The surface this antibody covers on the bacterial glycine cleavage system H protein is made mostly of strands and a neighbouring loop. Acidic glutamates lie among valines and a tyrosine, so the site offers charge, nonpolar surface and exposed backbone close together.

The target sequence is: MAINGEFYFAKSHEWISKNADDKFYIGISDFAQSELGDVVYVSFPEVGKVYEKGDKIGEIESVKSVSEIYAPVSLKIISVNSKLNDNPELINRQPYDAGFVAEAEVSDSSDVDGLMDKNAYESFITSIHE

The starting antibody Fv is: VH: QVQLQESGPGLVKPSETLSLTCTVSGFSVSSYPLHWVRQAPGKGLEWLGVIYPNGITYYNTPFTSRLTISVDTSKNQFSLKLSSVTAADTAVYYCARRDDFPLDHWGQGTLVTVSS VL: EIVLTQSPDFQSVTPKEKVTITCRASQSVNSYLHWYQQKPDQSPKLLIKHASTLESGIPSRFSGSGSGTDFTLTINSLEAEDAATYYCQQSYSKPRTFGQGTKLEIK

In silico complex, binder last:
Amino acid sequence: MAINGEFYFAKSHEWISKNADDKFYIGISDFAQSELGDVVYVSFPEVGKVYEKGDKIGEIESVKSVSEIYAPVSLKIISVNSKLNDNPELINRQPYDAGFVAEAEVSDSSDVDGLMDKNAYESFITSIHE
Amino acid sequence: QVQLQESGPGLVKPSETLSLTCTVSGFSVSSYPLHWVRQAPGKGLEWLGVIYPNGITYYNTPFTSRLTISVDTSKNQFSLKLSSVTAADTAVYYCARRDDFPLDHWGQGTLVTVSS
Amino acid sequence: EIVLTQSPDFQSVTPKEKVTITCRASQSVNSYLHWYQQKPDQSPKLLIKHASTLESGIPSRFSGSGSGTDFTLTINSLEAEDAATYYCQQSYSKPRTFGQGTKLEIK
Repeated sequence: MAINGEFYFAKSHEWISKNADDKFYIGISDFAQSELGDVVYVSFPEVGKVYEKGDKIGEIESVKSVSEIYAPVSLKIISVNSKLNDNPELINRQPYDAGFVAEAEVSDSSDVDGLMDKNAYESFITSIHE
Repeated sequence: QVQLQESGPGLVKPSETLSLTCTVSGFSVSSYPLHWVRQAPGKGLEWLGVIYPNGITYYNTPFTSRLTISVDTSKNQFSLKLSSVTAADTAVYYCARRDDFPLDHWGQGTLVTVSS
Repeated sequence: EIVLTQSPDFQSVTPKEKVTITCRASQSVNSYLHWYQQKPDQSPKLLIKHASTLESGIPSRFSGSGSGTDFTLTINSLEAEDAATYYCQQSYSKPRTFGQGTKLEIK
């Protein structure tokens, strides 16, 4: 599967990407998965639920610990990536593609303009990581 | 209705392998992280380990060389094997399901005594 | 590993009293702290999940609070059937750990 829209990032390391037919995908960044370690379980957001920006929508459990996933913008969850039930390591291996967490609907797609694009995000993680 | 039930021998000789089975109903063993916890007589709860739906296991540090947790999806069961047992392994053994991180359902527990 | 220290170890209480049990973690567990009740010769029963969320079917006299390292289980107006041992448990990191337990007895 290819997620081929532009990626926008929250400071909490979630990404959102607008794709064809106003489909949005969300996941965690390559930086986040590397800090978290080997993923063993995903607690998905609730399908059909509307979340506001900054709401906790799920958790990712690694061999080390648990990390919370927050809504990068206000959104409605349309479906979850159920392949992560059997293959949660896709989050580690393909965080921007097969390792996405959920498909969402965003009623005001301009809300992603308040997030970091790829270049801004790379500068951001460099500044916090040394 | 979610239920878990431990079964296995109540008496195990020192140096042998303790082997227990948890039979579950009301859910699939392949859908939830599944845990073993034990409690020595008069003592607190001790977490032993977990098996995840993808088959990955994690064992508490003292047990990493002796403990095996496995799943039999065809029987809807998961099991515990603890090798090289001593009297210190005498305990009530519980199987438990994790949902949303807490252990939301527990078996009734089974006492295993390690004695000659 | 994360050590959970409960206080008190024992408490003798009168029915209708308010009871407070604390759990201190050696490092932050955020809100991944759960409370269990264990009556004599029974398996543990989940009471409170995620520090403060009451499990379905648990009486409203039970409540939980806290985050990070300091957590509290409160029983408002204790009843006789609440005589039990109470355990906190963290699910933030592995290994999972339990507090040493707090035994409540009825005077």

Every structure here is modelled, and every effect on binding comes from a calculation on the interface rather than from an experiment. Antibody residues are marked VH or VL and numbered sequentially along each chain, while target residues carry no prefix. Each candidate is made from the best design so far, the incumbent, and compared with it.

The first candidate is VH R98Y/VL Y32A. VH R98, in CDR-H3, forms a salt bridge with E61, while VL Y32, in CDR-L1, lies against E59, V66 and E68 and hydrogen-bonds to E68. All told, this variant is predicted to bind far more weakly. The model finds no reliable placement for it on the target. Losing both a charge pair and a broad aromatic contact is a plausible cause, though their shares cannot be separated.

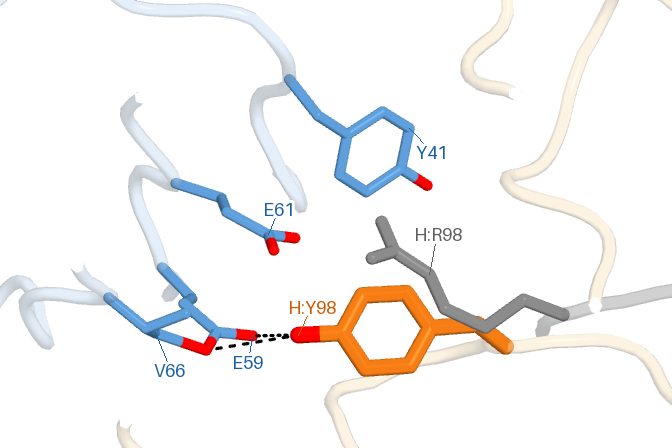
VH R98Y is shown with the old side chain in gray, the new one in orange, and target residues Y41, E59, E61 and V66 in blue. Here and below, any dashes link polar atoms that lie close in one sampled model; the text goes by what most predictions agree on, which may be fewer bonds.

VL S91G removes the side chain of a CDR-L3 serine that only grazes V66. I'd call it a loser for predicted binding. No dependable bound structure emerges, and so faint a contact hardly explains the loss. Glycine may leave the loop too flexible.

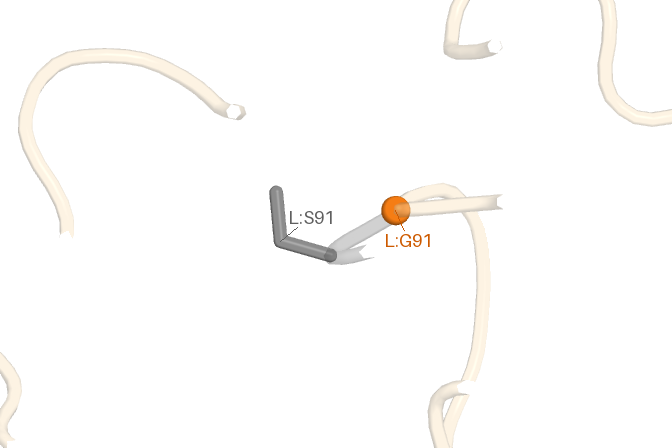
VL S91G is shown, with no target residue near enough to draw.

VH S31G/VL Y32V changes a CDR-H1 serine that brushes Y41, along with the tyrosine covering E59, V66 and E68. After these replacements, the antibody is expected to hold the target far more loosely than the incumbent does. Its position on the target is uncertain. Both candidates that shrink VL Y32 fare badly, which suggests that a large side chain matters there, although each carries a second replacement.

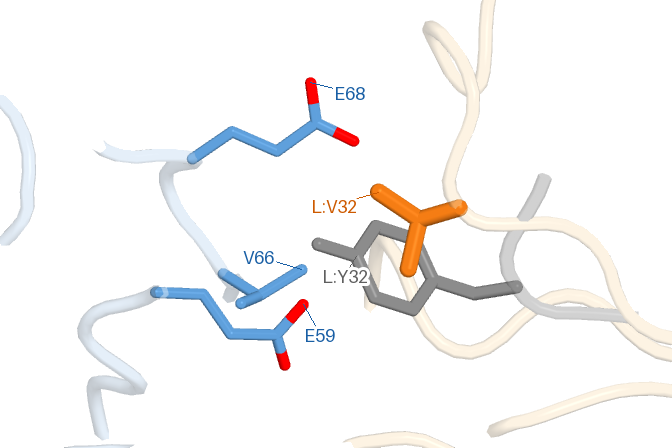
VL Y32V is shown with target residues E59, V66 and E68.

VL R96Y exchanges a CDR-L3 arginine, salt-bridged to E61, for a neutral aromatic residue. Against the incumbent, it is predicted to make a far better binder. The tyrosine itself makes only marginal contact with E61, but elsewhere VH Y58 settles against V63, VL Y92 packs against V66, and VL S93 hydrogen-bonds to the K64 backbone. Since VH R98 and VL K94 already pair with E61, another positive charge may crowd that spot, and removing it may let the loops seat better. This candidate becomes the incumbent.

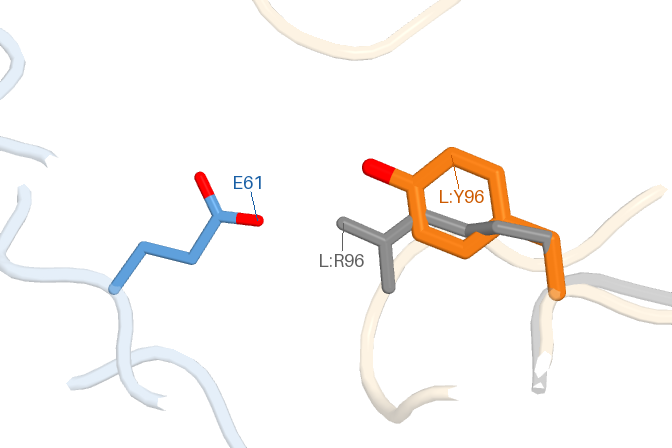
VL R96Y is shown with target residue E61.

VH P53N/VL Y92F alters a CDR-H2 proline resting on Y41 and a CDR-L3 tyrosine resting on S65 and V66. All told, the variant's computed binding is about the same. Both new residues keep those partners, and VL F92 makes a backbone hydrogen bond with V66. VH N54 gains a hydrogen bond to the V40 backbone, while VH F101 loses its packing with E61 and VL K94 its backbone bond with V63. These shifts may cancel, and the tyrosine hydroxyl appears dispensable in this pairing. The incumbent stays.

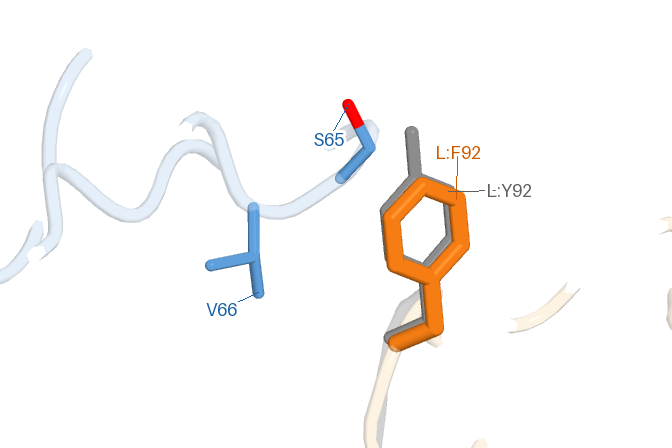
VL Y92F is shown with target residues S65 and V66.

VH Y58V puts a small branched side chain in place of a CDR-H2 ring that leans on V63. I'd call it a winner for predicted binding. The valine scarcely reaches V63, but VH N54 now hydrogen-bonds to the backbones of V40 and N85, giving up its contact with D86. The backbone bond of VL K94 moves from V63 to K64, and VL Y92 comes away from S65. Less bulk may allow a fit with better backbone hydrogen bonding. VH Y58V is carried forward alongside VL R96Y.

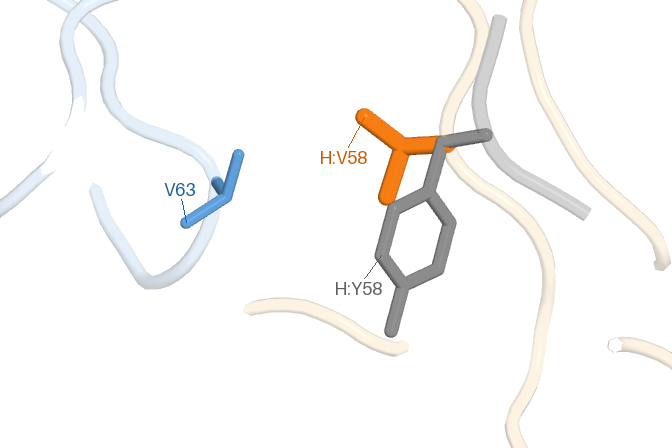
VH Y58V is shown with target residue V63.

VH R98K/VH F101L makes two replacements in CDR-H3, where the arginine pairs with E61 and the phenylalanine lies against E59 and V66. With both in place, the modelled antibody holds the target more loosely than the incumbent does. Lysine keeps the salt bridge and leucine keeps the same packing partners. However, VH N54 trades its hydrogen bonds to V40 and N85 for contact with P88, and VH V58 closes on V63. Even conservative replacements may shift how a neighbouring loop sits, though neither can be blamed alone.

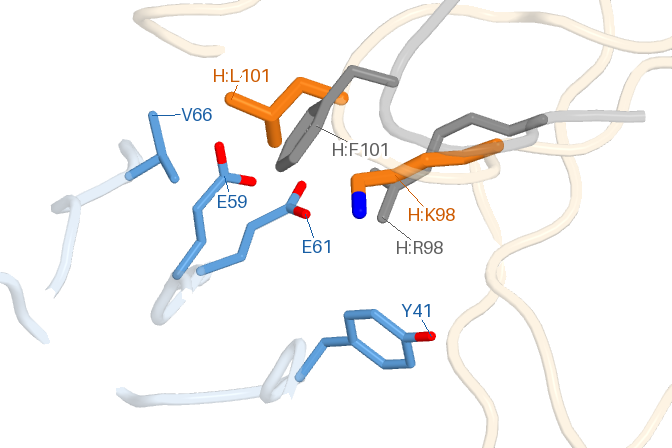
VH R98K/VH F101L is shown with target residues Y41, E59, E61 and V66.

VL S93Q lengthens the CDR-L3 residue that hydrogen-bonds to the K64 backbone. Against the incumbent, it is predicted to leave binding essentially unchanged. Glutamine loses that bond and only skims K64 and S65. The bond may be worth little, as often happens when water can take its place. The serine is retained.

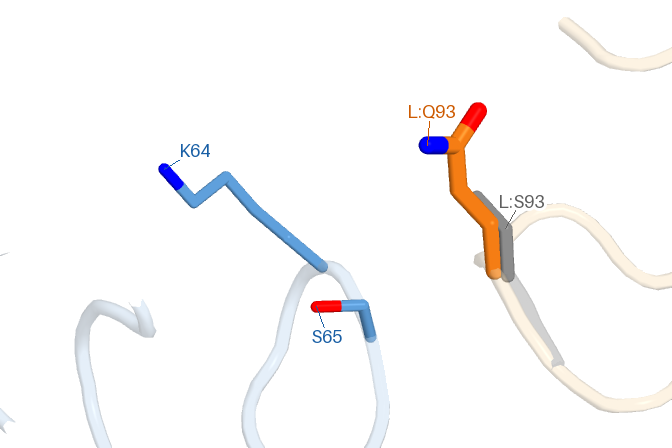
VL S93Q is shown with target residues K64 and S65.

VH Y32H replaces a CDR-H1 tyrosine that has no consistent contact with the target. All told, this variant is expected to bind much as the incumbent does. Histidine finds no lasting partner either, so the position probably contributes little directly to the interface. The replacement is not kept.

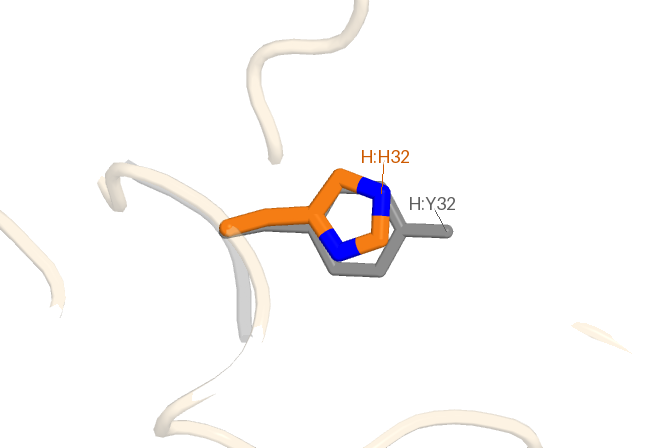
VH Y32H is shown, with no target residue near enough to draw.

VH I56T/VL Y92D makes two positions more polar. The CDR-H2 isoleucine sits against V40, and the CDR-L3 tyrosine both packs against V66 and bonds to it backbone to backbone. I'd call the pair a loser for computed binding. Threonine still meets V40, while aspartate keeps the backbone bond but loses the packing. VH N54 and VL S93 lose their hydrogen bonds to the target backbone, although VH N54 gains contact with P88 and VH V58 with V63. A negative charge near an acidic surface is a likely liability, but the less hydrophobic threonine may also contribute.

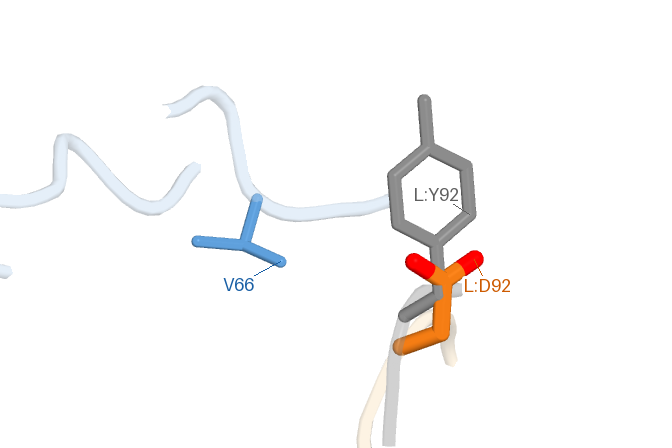
VL Y92D is shown with target residue V66.

VL Y32W/VL S93Y enlarges two side chains. In the incumbent, VL Y32 hydrogen-bonds to E59 and E68 and lies against V66 and E68, while VL S93 bonds to the K64 backbone. After these replacements, the antibody is predicted to hold on about as tightly as before. Tryptophan covers E59, V66 and E68, and the new tyrosine rests on S65, with neither keeping the old hydrogen bonds. Packing may make up for them, which fits the idea that VL position 32 chiefly needs a broad ring. The incumbent stands.

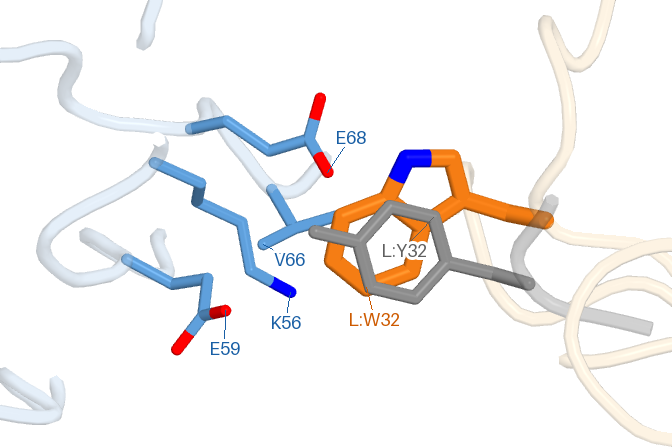
VL Y32W is shown with target residues K56, E59, V66 and E68.

VL S91G now returns on the current incumbent, where the serine still only grazes V66. Against that design, it is predicted to make a poorer binder. Glycine remains at the fringe of V66. VH V58 gains packing with V63 and VL Y32 with E59, but the hydrogen bonds from VH N54 to V40 and N85 and from VL S93 to K64 disappear. A loss in both backgrounds suggests that the serine helps indirectly, perhaps by supporting the shape of CDR-L3.

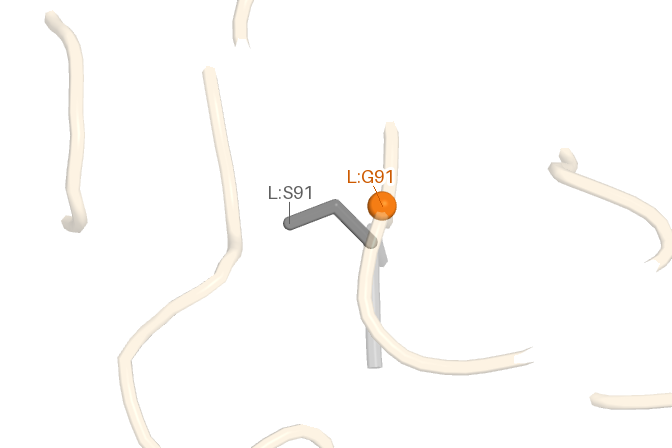
VL S91G is shown in this background, with no target residue near enough to draw.

VL S91Y places a large ring at the same position, where serine has just that light touch on V66. All told, the modelled variant binds far more weakly. Despite its size, tyrosine makes no more of V66 than serine does. Meanwhile VL Y92 loses its packing with V66, VL Y32 its hydrogen bond to E59, and VH N54 its bond to N85. With glycine also unfavourable, the likely reading is that this position shapes the loop and has little room to spare.

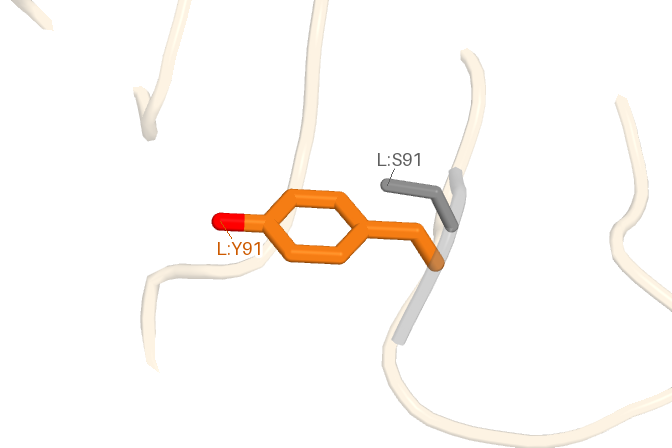
VL S91Y is shown, with no target residue close enough to include.

VH F101M/VH P102A changes neighbours in CDR-H3. The phenylalanine lies against E59 and V66, and the proline has no persistent target contact. I'd call this pair a winner for predicted binding. Methionine packs against E61 and V66, while alanine, like proline, has no regular partner. VL Y32 gains packing with E59, and VL Y92 loses its packing with V66. A flexible side chain may fit this patch better, or removing proline may let the loop adjust, and the two effects cannot be told apart. Both replacements are carried forward.

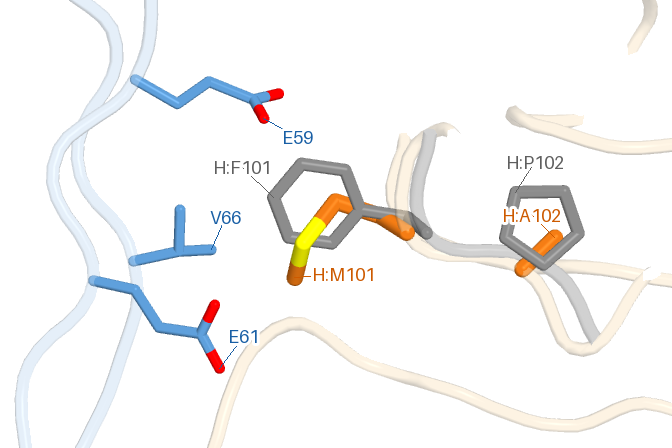
VH F101M/VH P102A is shown with target residues E59, E61 and V66.

The best design overall is VH Y58V/VH F101M/VH P102A/VL R96Y. It is predicted to bind far better than the start, and its interface is modelled with confidence.

Its sequence is: VH: QVQLQESGPGLVKPSETLSLTCTVSGFSVSSYPLHWVRQAPGKGLEWLGVIYPNGITVYNTPFTSRLTISVDTSKNQFSLKLSSVTAADTAVYYCARRDDMALDHWGQGTLVTVSS VL: EIVLTQSPDFQSVTPKEKVTITCRASQSVNSYLHWYQQKPDQSPKLLIKHASTLESGIPSRFSGSGSGTDFTLTINSLEAEDAATYYCQQSYSKPYTFGQGTKLEIK

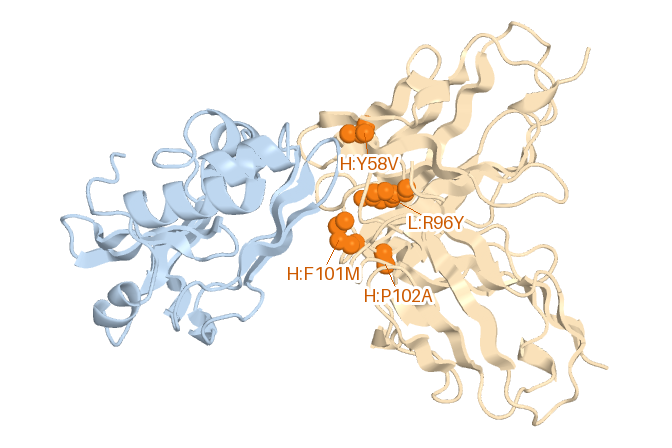
The whole final complex is shown with the target in pale blue, the antibody in pale orange, and the side chains that differ from the start as orange spheres.

The predictions favor a binder that surrounds E61 with a mix of charged and neutral partners. VH R98 and VL K94 supply salt bridges, while VH Y52 and, in the final model, VL Y96 supply hydrogen bonds. Tyrosine in place of arginine at VL 96 gives the largest predicted gain. Nearby, the patch formed by E59, V66 and E68 appears to want a broad aromatic ring at VL 32, and methionine at VH 101, paired with alanine at VH 102, suits the surface of E61 and V66.

Around this centre, VH P33, Y52, P53 and I56 together cover the target's V40 and Y41, and valine is preferred to tyrosine at VH 58. Hydrogen bonds to the target backbone complete the interface, from VH N54 to V40 and from VL Y92, VL S93 and VL K94 to the stretch between S62 and V66, though VL 93 tolerates other side chains. The predictions argue against glycine or a bulky ring in place of serine at VL 91. Less firmly, because the evidence comes from paired replacements, they also argue against shrinking VL Y32, replacing VH R98, or putting an acidic side chain at VL 92.